Q: One aspartate on a strand of the target meets the starting nanobody through a salt bridge, a side-chain hydrogen bond and backbone pairing. The target is a DUF7009 family protein from Fulvivirga.

Its sequence: MKIRIKGNTLRFRLSQSEVEELKNEGRTSDSIDFGPRKLIYTLQVTDQPEVTASYDADFIMVNIPSEISEKWVNTNQVGFDAEQPLNEGDKLYILVEKDFQCLNPRRGEDESDLFDNPQNDTC

The starting nanobody: EVQLLESGGGLVQPGGSLRLSCAASGRISRINDMAWFRQAPGKERELVSEIDFLGSPNYADSVKGRFTISRDNSKNTLYLQMNSLKPEDTAVYYCNAFISVGIFITAYWGQGTLVTVSS

Here is the predicted structure of the unmutated complex.
């Protein structure tokens, strides 16, 4: 699972196995280990009406309404997005996408579990 | 529904300049990343330049310093300023964008615009 944080945006890219895990288990997680502690980031299907994200302790959690997850995991839709309102009219932009193969793979990256790229070379 | 339409291609001499445009139309909630691709005769389609929704650009090595990508989010339009054109820049140029309709994102392609660089 790839995570990108830029410009008050939280962007996730899921491999085929991770999309299947979300479909079958209702959640998928990954982590980065800093030694004393890990940062864990999880996407989970919930009964909440909106796509939301939270950061608490060592966890980044994205809640996905079951209706949105069902449509996304069962179709060829690239992804989905949401704007989570913050204080003073600010917003957190949340983006969840399928991770697509590159024609020129980055060093040390295995792309065998990635989706066929509709856009070629967009890595 | 959603359509990307390229314009600004044509015939130009080496060292000349062209500006490509790509207008997105239809029911659009948000435009995410946008890109220019090109395909020369007998070659595979290749990335020329891309720009994220925050305006952060990236360029293929072959066009760095000569081409400038930009976007106008108020007009849903992508641009490519092409300077110091070379015969090897001859190709059909394609607009590509990831566009949200409602909450879901789909990849869209334009039909392409021909750029010919010839003396």
């Amino acid at each position: 699972m790839k995570i990108r944080i830029k410009g008050n945006t939280l962007r996730f890219r899921l491999s085929q196995s991770e999309v299947e895990e979300l479909k079958n288990e209702g959640r998928t997680s990954d982590s980065i280990d800093f030694g004393p502690r890990k940062l864990i980031y999880t996407l989970q299907v919930t009964d909440q009406p909106e796509v939301t994200a939270s950061y608490d302790a060592d966890f980044i959690m994205v809640n996905i309404p079951s209706e949105i997850s069902e449509k996304w995991v069962n179709t060829n839709q690239v992804g989905f997005d949401a704007e989570q309102p913050l204080n003073e009219g600010d917003k957190l932009y949340i983006l969840v996408e399928k991770d697509f193969q590159c024609l020129n793979p980055r060093r040390g990256e295995d792309e065998s579990d990635l989706f066929d790229n509709p856009q070629n070379d967009t890595c | 529904e959603v359509q990307l339409l390229e314009s600004g291609g044509g015939l130009v001499q080496p060292g000349g300049s062209l500006r490509l445009s790509c207008a997105a139309s239809g029911r659009i909630s948000r435009i995410n990343d946008m890109a220019w691709f090109r395909q020369a005769p007998g070659k595979e389609r290749e990335l020329v330049s891309e720009i994220d929704f925050l305006g952060s650009p990236n360029y293929a090595d072959s066009v760095k310093g000569r081409f400038t990508i930009s976007r106008d989010n108020s007009k849903n339009t992508l641009y490519l300023q092409m300077n110091s054109l070379k015969p090897e820049d001859t190709a059909v140029y394609y607009c590509n964008a990831f566009i949200s309709v409602g909450i879901f994102i789909t990849a869209y392609w334009g039909q392409g615009t021909l750029v010919t660089v010839s003396s």

Which aspartate is it?

A: Target Asp81, numbering each chain sequentially, with no antibody scheme. All structures and changes in binding here are computed predictions, not measurements.

Q: The first design combines D52N in CDR2 with S100Q, I103G and I105Y in CDR3. Asp52 forms salt bridges with target Arg4 and Lys6, Ser100 and Ile103 hydrogen-bond to target Asp81, and Ile105 lies along target Val78 to Asp81. Is that a predicted gain or loss?

A: A large loss. No reliable pose emerges, so no single mutation can be blamed. The start remains the working design.

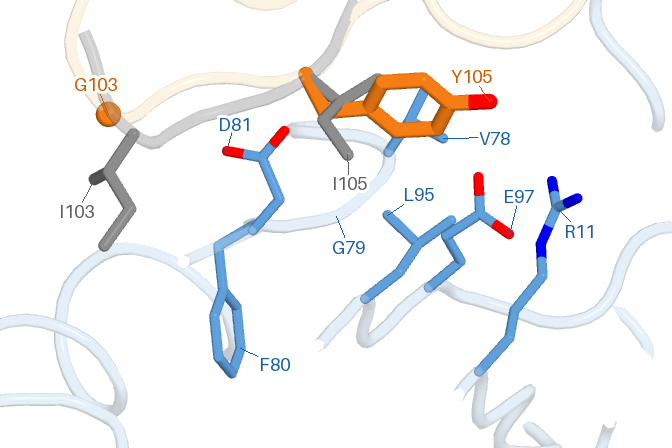
I105Y and I103G are laid onto the earlier pose, with old side chains gray, new ones orange, and target residues including Val78 to Asp81 blue. In every panel, a dashed line is a polar contact in that particular model; the text follows the consensus of the predictions, so the two can differ.

Q: Next are I105H and T106I. Ile105 pairs its backbone with target Val78 and Gly79, and Thr106 hydrogen-bonds to target Gln77. Quick check on the prediction: gain, loss, or wash?

A: Loss, and a heavy one, with no dependable placement. Both designs so far put a ring at 105, which may fit poorly against the target strand.

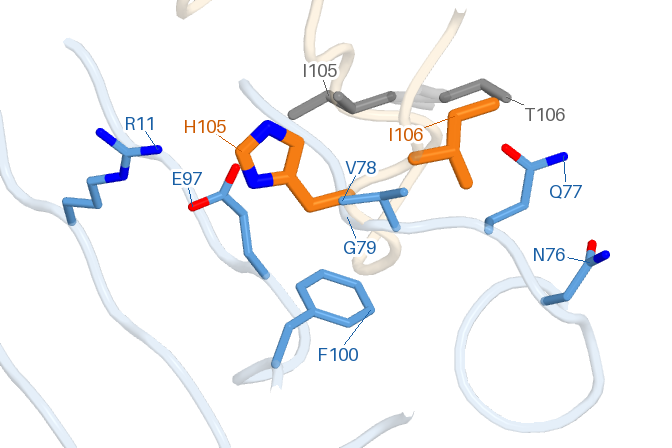
I105H and T106I are laid onto the earlier pose near target Gln77, Val78 and Gly79.

Q: Take S56D and I103G. In CDR2, Ser56 hydrogen-bonds to target Lys6, while Ile103 rests against target Ile68 and Asp81. Is predicted affinity enhanced over the working design?

A: Yes, enhanced, and both mutations carry forward. Asp56 makes a salt bridge with target Lys6, a plausible source of the gain. Gly103 gives up the packing but keeps the backbone bond to target Asp81, which needs no side chain. Binder Phe53 also loses its packing.

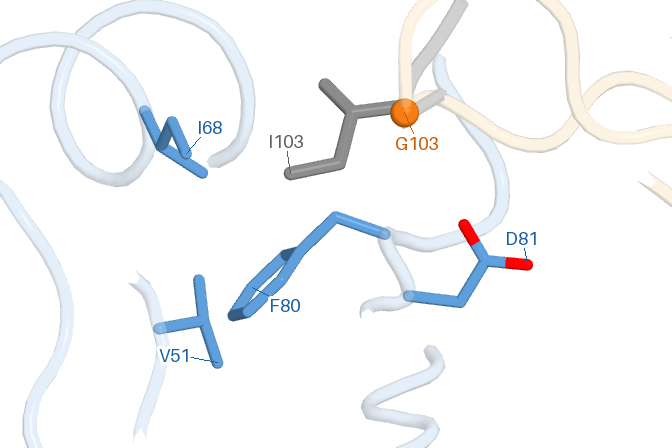
I103G is shown with target Ile68, Phe80 and Asp81.

Q: Now D33N and A107Y. Asp33 in CDR1 forms a salt bridge with target Arg11, and Ala107 in CDR3 touches target Pro118. Which direction does modelled binding move?

A: Downward. Asn33 has no lasting contact, while Tyr107 still touches target Pro118. Removing the charge opposite target Arg11 is the likelier cost, though the mutations are not separated.

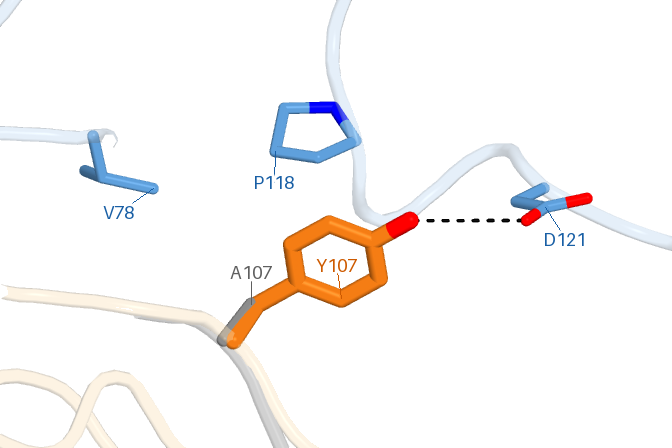
A107Y is shown with target Val78, Pro118 and Asp121.

Q: What about N32S, D52Y, G103S and I105T? Asn32 grazes target Arg11, Tyr93 and Leu95, Asp52 bridges target Arg4 and Lys6, and Gly103 and Ile105 pair with the target strand. Good or bad for predicted binding?

A: Very bad, with no trustworthy pose to inspect. Losing the charge at 52 and making 105 more polar could both contribute.

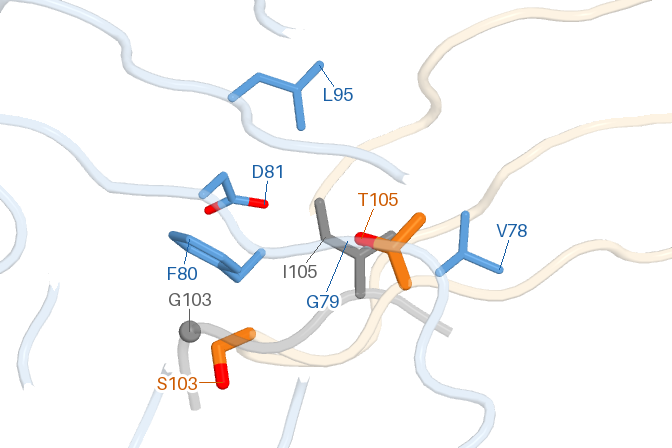
I105T and G103S are shown with target Val78 to Asp81 and Leu95.

Q: Consider S100G and F104W. Ser100 hydrogen-bonds to target Asp81, and Phe104 nestles among target Ile68, Lys71, Trp72, Gln77 and Phe80. Is the pair expected to be deleterious?

A: Yes, deleterious. Trp104 keeps the same neighbours, but Gly100 hardly reaches target Asp81, and binder Arg30 loses its bridge to target Glu83. The missing hydroxyl or a looser loop may be responsible, though the larger ring cannot be excluded.

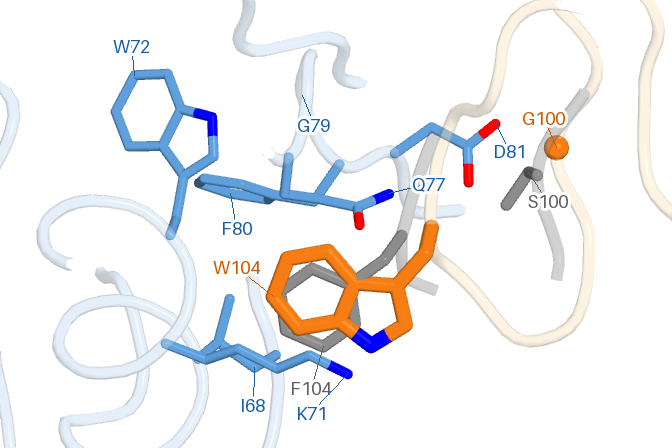
F104W and S100G are shown with target Lys71, Trp72, Phe80 and Asp81.

Q: Then D33K, F98V, G103A and I105K. Asp33 bridges target Arg11, Phe98 in CDR3 contacts target Val78, Pro118 and Gln119, and Gly103 and Ile105 follow the target strand. Would these be a computed gain or loss?

A: A large loss, and the complex is too uncertain to read. Lys33 presumably faces repulsion from target Arg11, and Lys105 would bring charge to a largely nonpolar contact.

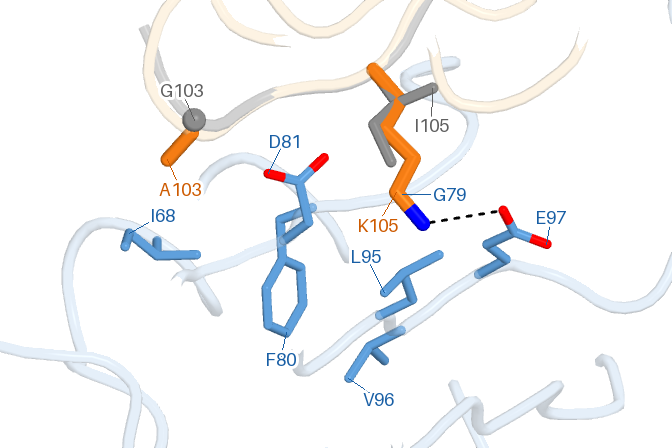
I105K and G103A are shown with target Gly79, Asp81, Leu95 and Glu97.

Q: F98H and A107Y change two residues touching target Pro118, with Phe98 also on target Val78 and Gln119. Predicted gain, loss, or wash?

A: Wash, so the working design stays. His98 makes only glancing contacts, while Tyr107 settles against target Val78 and Gln119. The tyrosine may replace the lost packing, or Phe98 may contribute little.

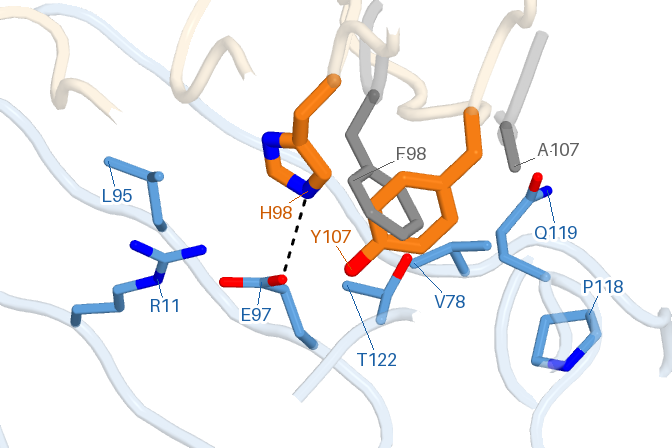
A107Y and F98H are shown with target Val78, Pro118 and Gln119.

Q: How about S100N and F104L? Ser100 bonds to target Asp81, and Phe104 sits in the patch around target Ile68, Trp72 and Phe80. Is modelled affinity enhanced?

A: No, diminished. Asn100 keeps the hydrogen bond, but Leu104 misses target Ile68 and Phe80, and binder Gly103 loses its backbone bond to target Asp81. Either mutation might be shifting the loop.

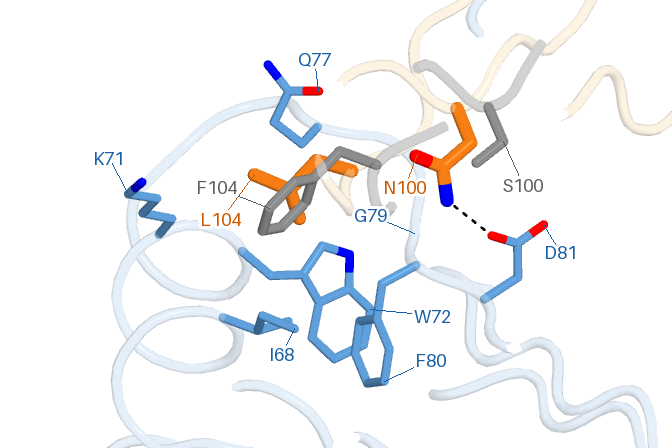
F104L and S100N are shown with target Ile68, Trp72, Phe80 and Asp81.

Q: Next, N32W and A107I. Asn32 only brushes target Arg11, Tyr93 and Leu95, and Ala107 touches target Pro118. Which way does predicted binding move?

A: Sharply upward, and both join the working design. Trp32 lies against target Thr9, Asp81 and Leu95 and hydrogen-bonds to that aspartate. Ile107 reaches target Val78 as well as Pro118, and binder Arg30 gains a bridge to target Asp81. Both larger side chains probably fill underused space, so the credit cannot be divided.

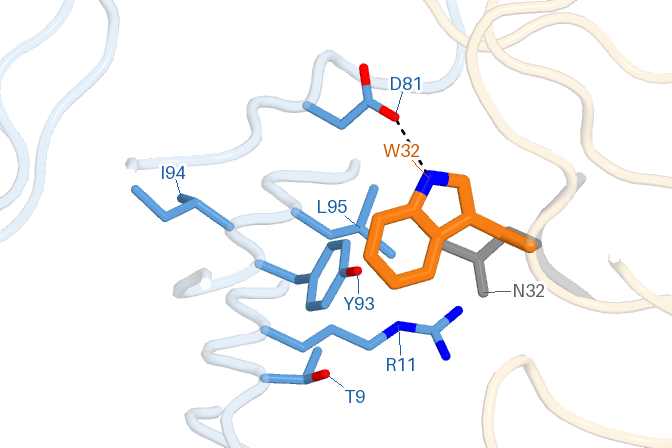
N32W is shown with target Thr9, Asp81, Tyr93 and Leu95.

Q: Now R30K, N96G, S100E and G103S. Arg30 in CDR1 bridges target Asp81 and Glu83, Asn96 in CDR3 hydrogen-bonds to target Gln119, and Ser100 and Gly103 bond to target Asp81. Good or bad for computed binding?

A: Very bad, leaving no credible pose. One possible cause is that Glu100 brings a negative charge beside target Asp81.

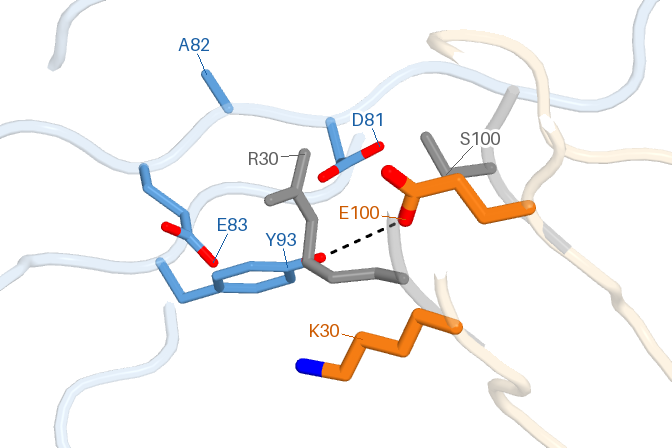
R30K and S100E are shown with target Asp81, Glu83 and Tyr93.

Q: Take D52S, F53L, F104Y and T106I. Asp52 bridges target Arg4 and Lys6, and Phe53 touches target Tyr93. Phe104 contacts target Ile68, Lys71, Gln77 and Phe80, while Thr106 skims that glutamine. Is the set predicted to be deleterious?

A: Yes, deleterious. Ser52 holds nothing steadily and Tyr104 loses target Phe80, while Leu53 and Ile106 behave like their predecessors. The lost salt bridges seem the likeliest cause.

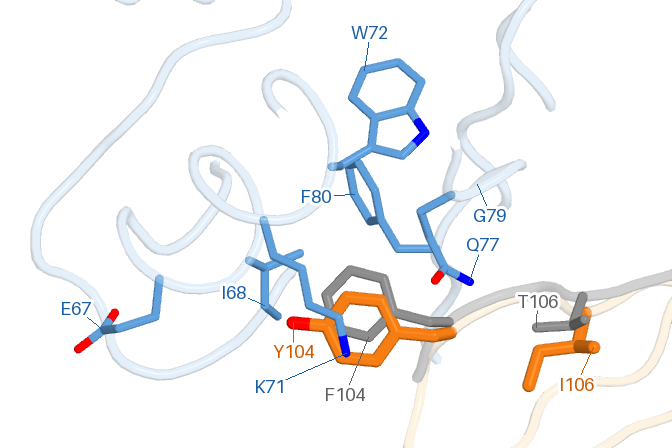
F104Y and T106I are shown with target Ile68, Lys71, Gln77 and Phe80.

Q: What of R30Y, D33Y, F53V and N96S? Arg30 bridges target Asp81 and Glu83, Asp33 bridges target Arg11, Phe53 touches target Tyr93, and Asn96 bonds to target Gln119. An expected gain or loss?

A: A large loss. The binder cannot be placed with confidence, perhaps because both charged anchors in CDR1 go at once.

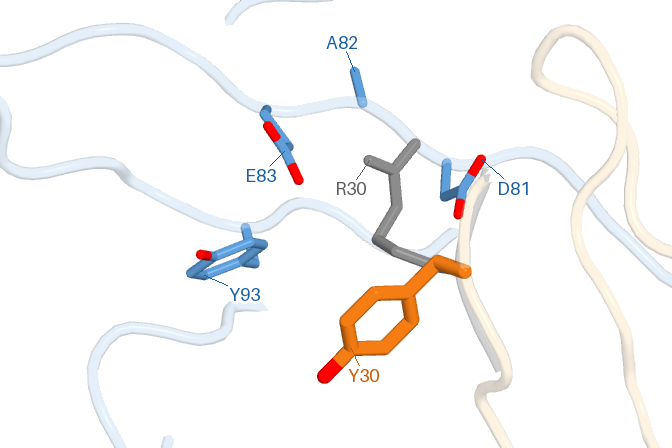
R30Y is shown with target Asp81, Glu83 and Tyr93.

Q: Then R30I and I107Y. Besides making its salt bridges, Arg30 leans on target Glu83 and Tyr93, while Ile107 covers target Val78 and Pro118. Modelled gain, loss, or wash?

A: Loss, by a wide margin. Ile30 keeps the packing without the bridges. Tyr107 contacts target Val78 and Gln119 and hydrogen-bonds to target Asp121. This suggests that charge matters at 30, although replacing Ile107 may also cost something.

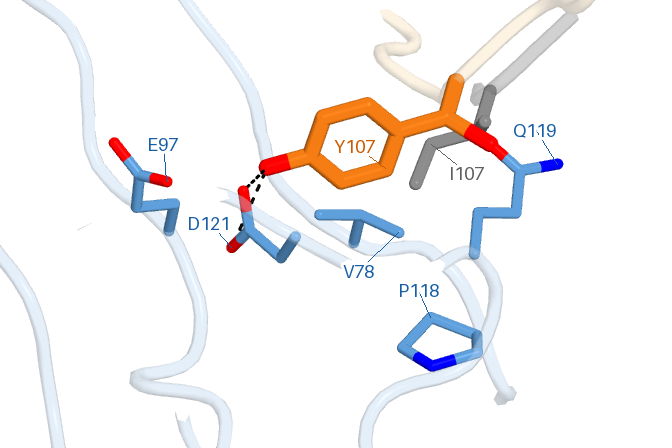
I107Y is shown with target Val78, Gln119 and Asp121.

Q: With N96S and F98G, the old Asn96 bonds to target Gln119, and Phe98 rests on target Val78 and Gln119. Is predicted affinity enhanced?

A: No, comparable, so neither is kept. Ser96 scarcely reaches target Gln119, and Gly98 has no stable contact. The original contacts appear to be dispensable.

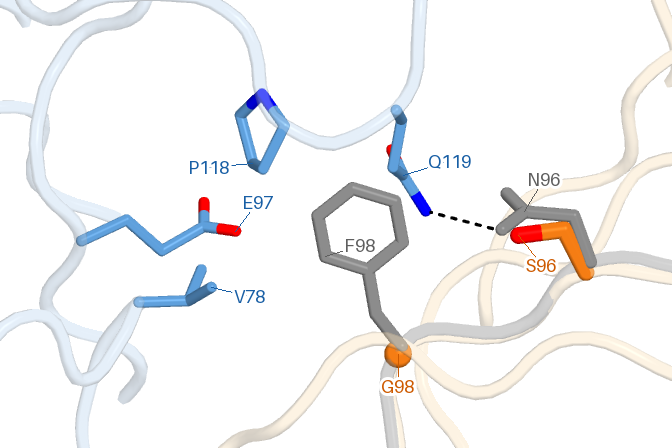
F98G and N96S are shown with target Val78, Pro118 and Gln119.

Q: Consider R30K, D33S, L54H and I105T. Arg30 bridges target Asp81 and Glu83, and Asp33 bridges target Arg11. Leu54 in CDR2 touches target Lys6 and Gly7, and Ile105 covers target Val78 to Asp81 and Leu95. Where does computed binding go?

A: Downward. Lys30 bridges only target Glu83, Ser33 loses target Arg11, and Thr105 keeps its backbone pairing but packs against target Gly79 alone. His54 adds hydrogen bonds to target Lys6 and Thr9, apparently too little to compensate.

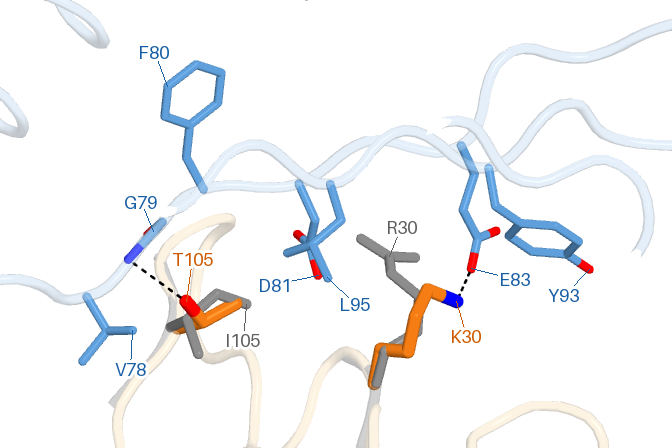
I105T and R30K are shown with target Gly79, Asp81, Glu83 and Leu95.

Q: Now G103H and I105K. Gly103 pairs with the backbone of target Asp81, and Ile105 with that of target Val78 and Gly79. Good or bad for predicted binding?

A: Very bad. The backbone bonds survive, and His103 touches target Ile68. Lys105 bridges target Glu97 but sits near the positive target Arg11 and loses packing against target Phe80, Asp81 and Leu95. Repulsion and lost nonpolar contact probably outweigh the new bridge.

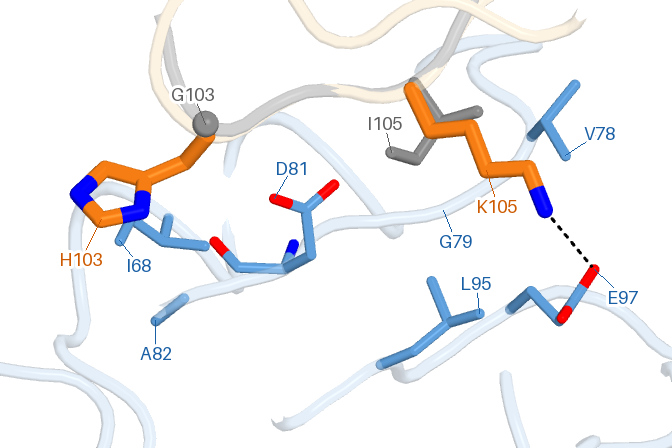
I105K and G103H are shown with target Ile68, Asp81, Leu95 and Glu97.

Q: Take F98L, F104V, I105V and T106N. Phe98 touches target Val78 and Gln119, and Phe104 touches target Ile68, Lys71, Gln77 and Phe80. Ile105 lies along the target strand, and Thr106 grazes target Gln77. Are these deleterious in the prediction?

A: No, they are advantageous, and all enter the working design. Asn106 hydrogen-bonds to the backbone of target Val78, and Val105 keeps the strand pairing and most of the packing. Leu98 makes only faint contacts, and Val104 touches just target Gln77. The new bond may help, but with so much packing lost, the contacts do not fully explain the gain.

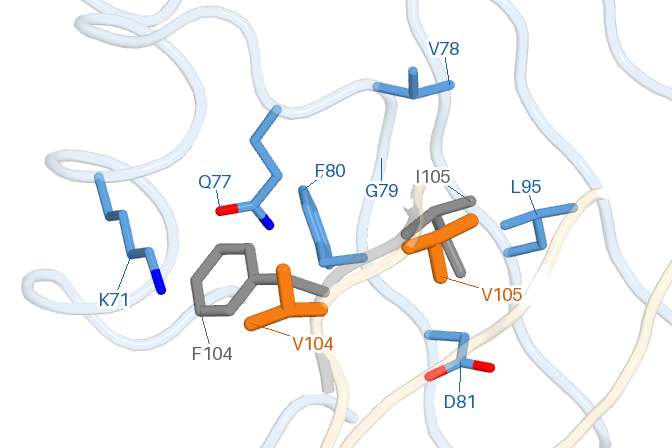
I105V and F104V are shown with target Gln77 to Asp81 and Leu95.

Q: Which design comes out best overall?

A: That one, with predicted binding far better than the start. It carries N32W, S56D, F98L, I103G, F104V, I105V, T106N and A107I.

Its sequence: EVQLLESGGGLVQPGGSLRLSCAASGRISRIWDMAWFRQAPGKERELVSEIDFLGDPNYADSVKGRFTISRDNSKNTLYLQMNSLKPEDTAVYYCNALISVGGVVNIYWGQGTLVTVSS

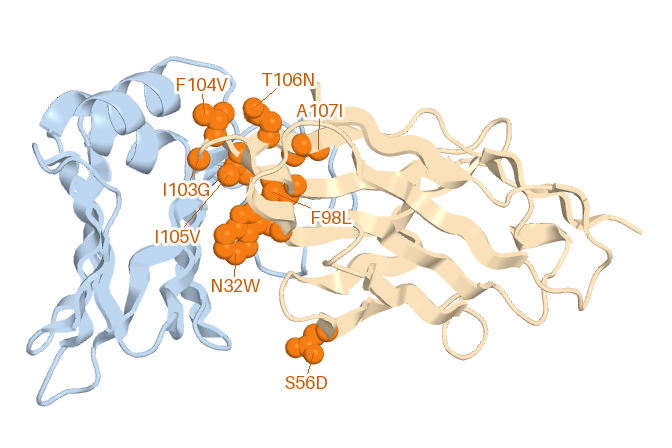
The whole final complex is shown with the target pale blue, the binder pale orange, and side chains that differ from the start as orange spheres.

Q: So what does this target want from a binder?

A: The predictions favor a CDR3 whose backbone pairs with target Val78, Gly79 and Asp81 through binder positions 105 and 103. Glycine suffices at 103, while 105 does best as valine or isoleucine. Every design with a ring, threonine or lysine there fares worse.

Around that strand they favor matched charges: binder Arg30 against target Asp81 and Glu83, binder Asp33 against target Arg11, and binder Asp52 and Asp56 at the basic patch of target Arg4 and Lys6. They also favor binder Trp32 over target Leu95 together with binder Ile107 on target Val78 and Pro118, plus hydrogen bonds from binder Ser100 and Asn106.

Binder positions 96 and 98 look tolerant, and 104 shows no simple size rule. Since the mutations always come in groups, each preference is an inference. The predictions argue most consistently against removing the charges at 30, 33 and 52, replacing Ser100, or making 105 bulky or polar.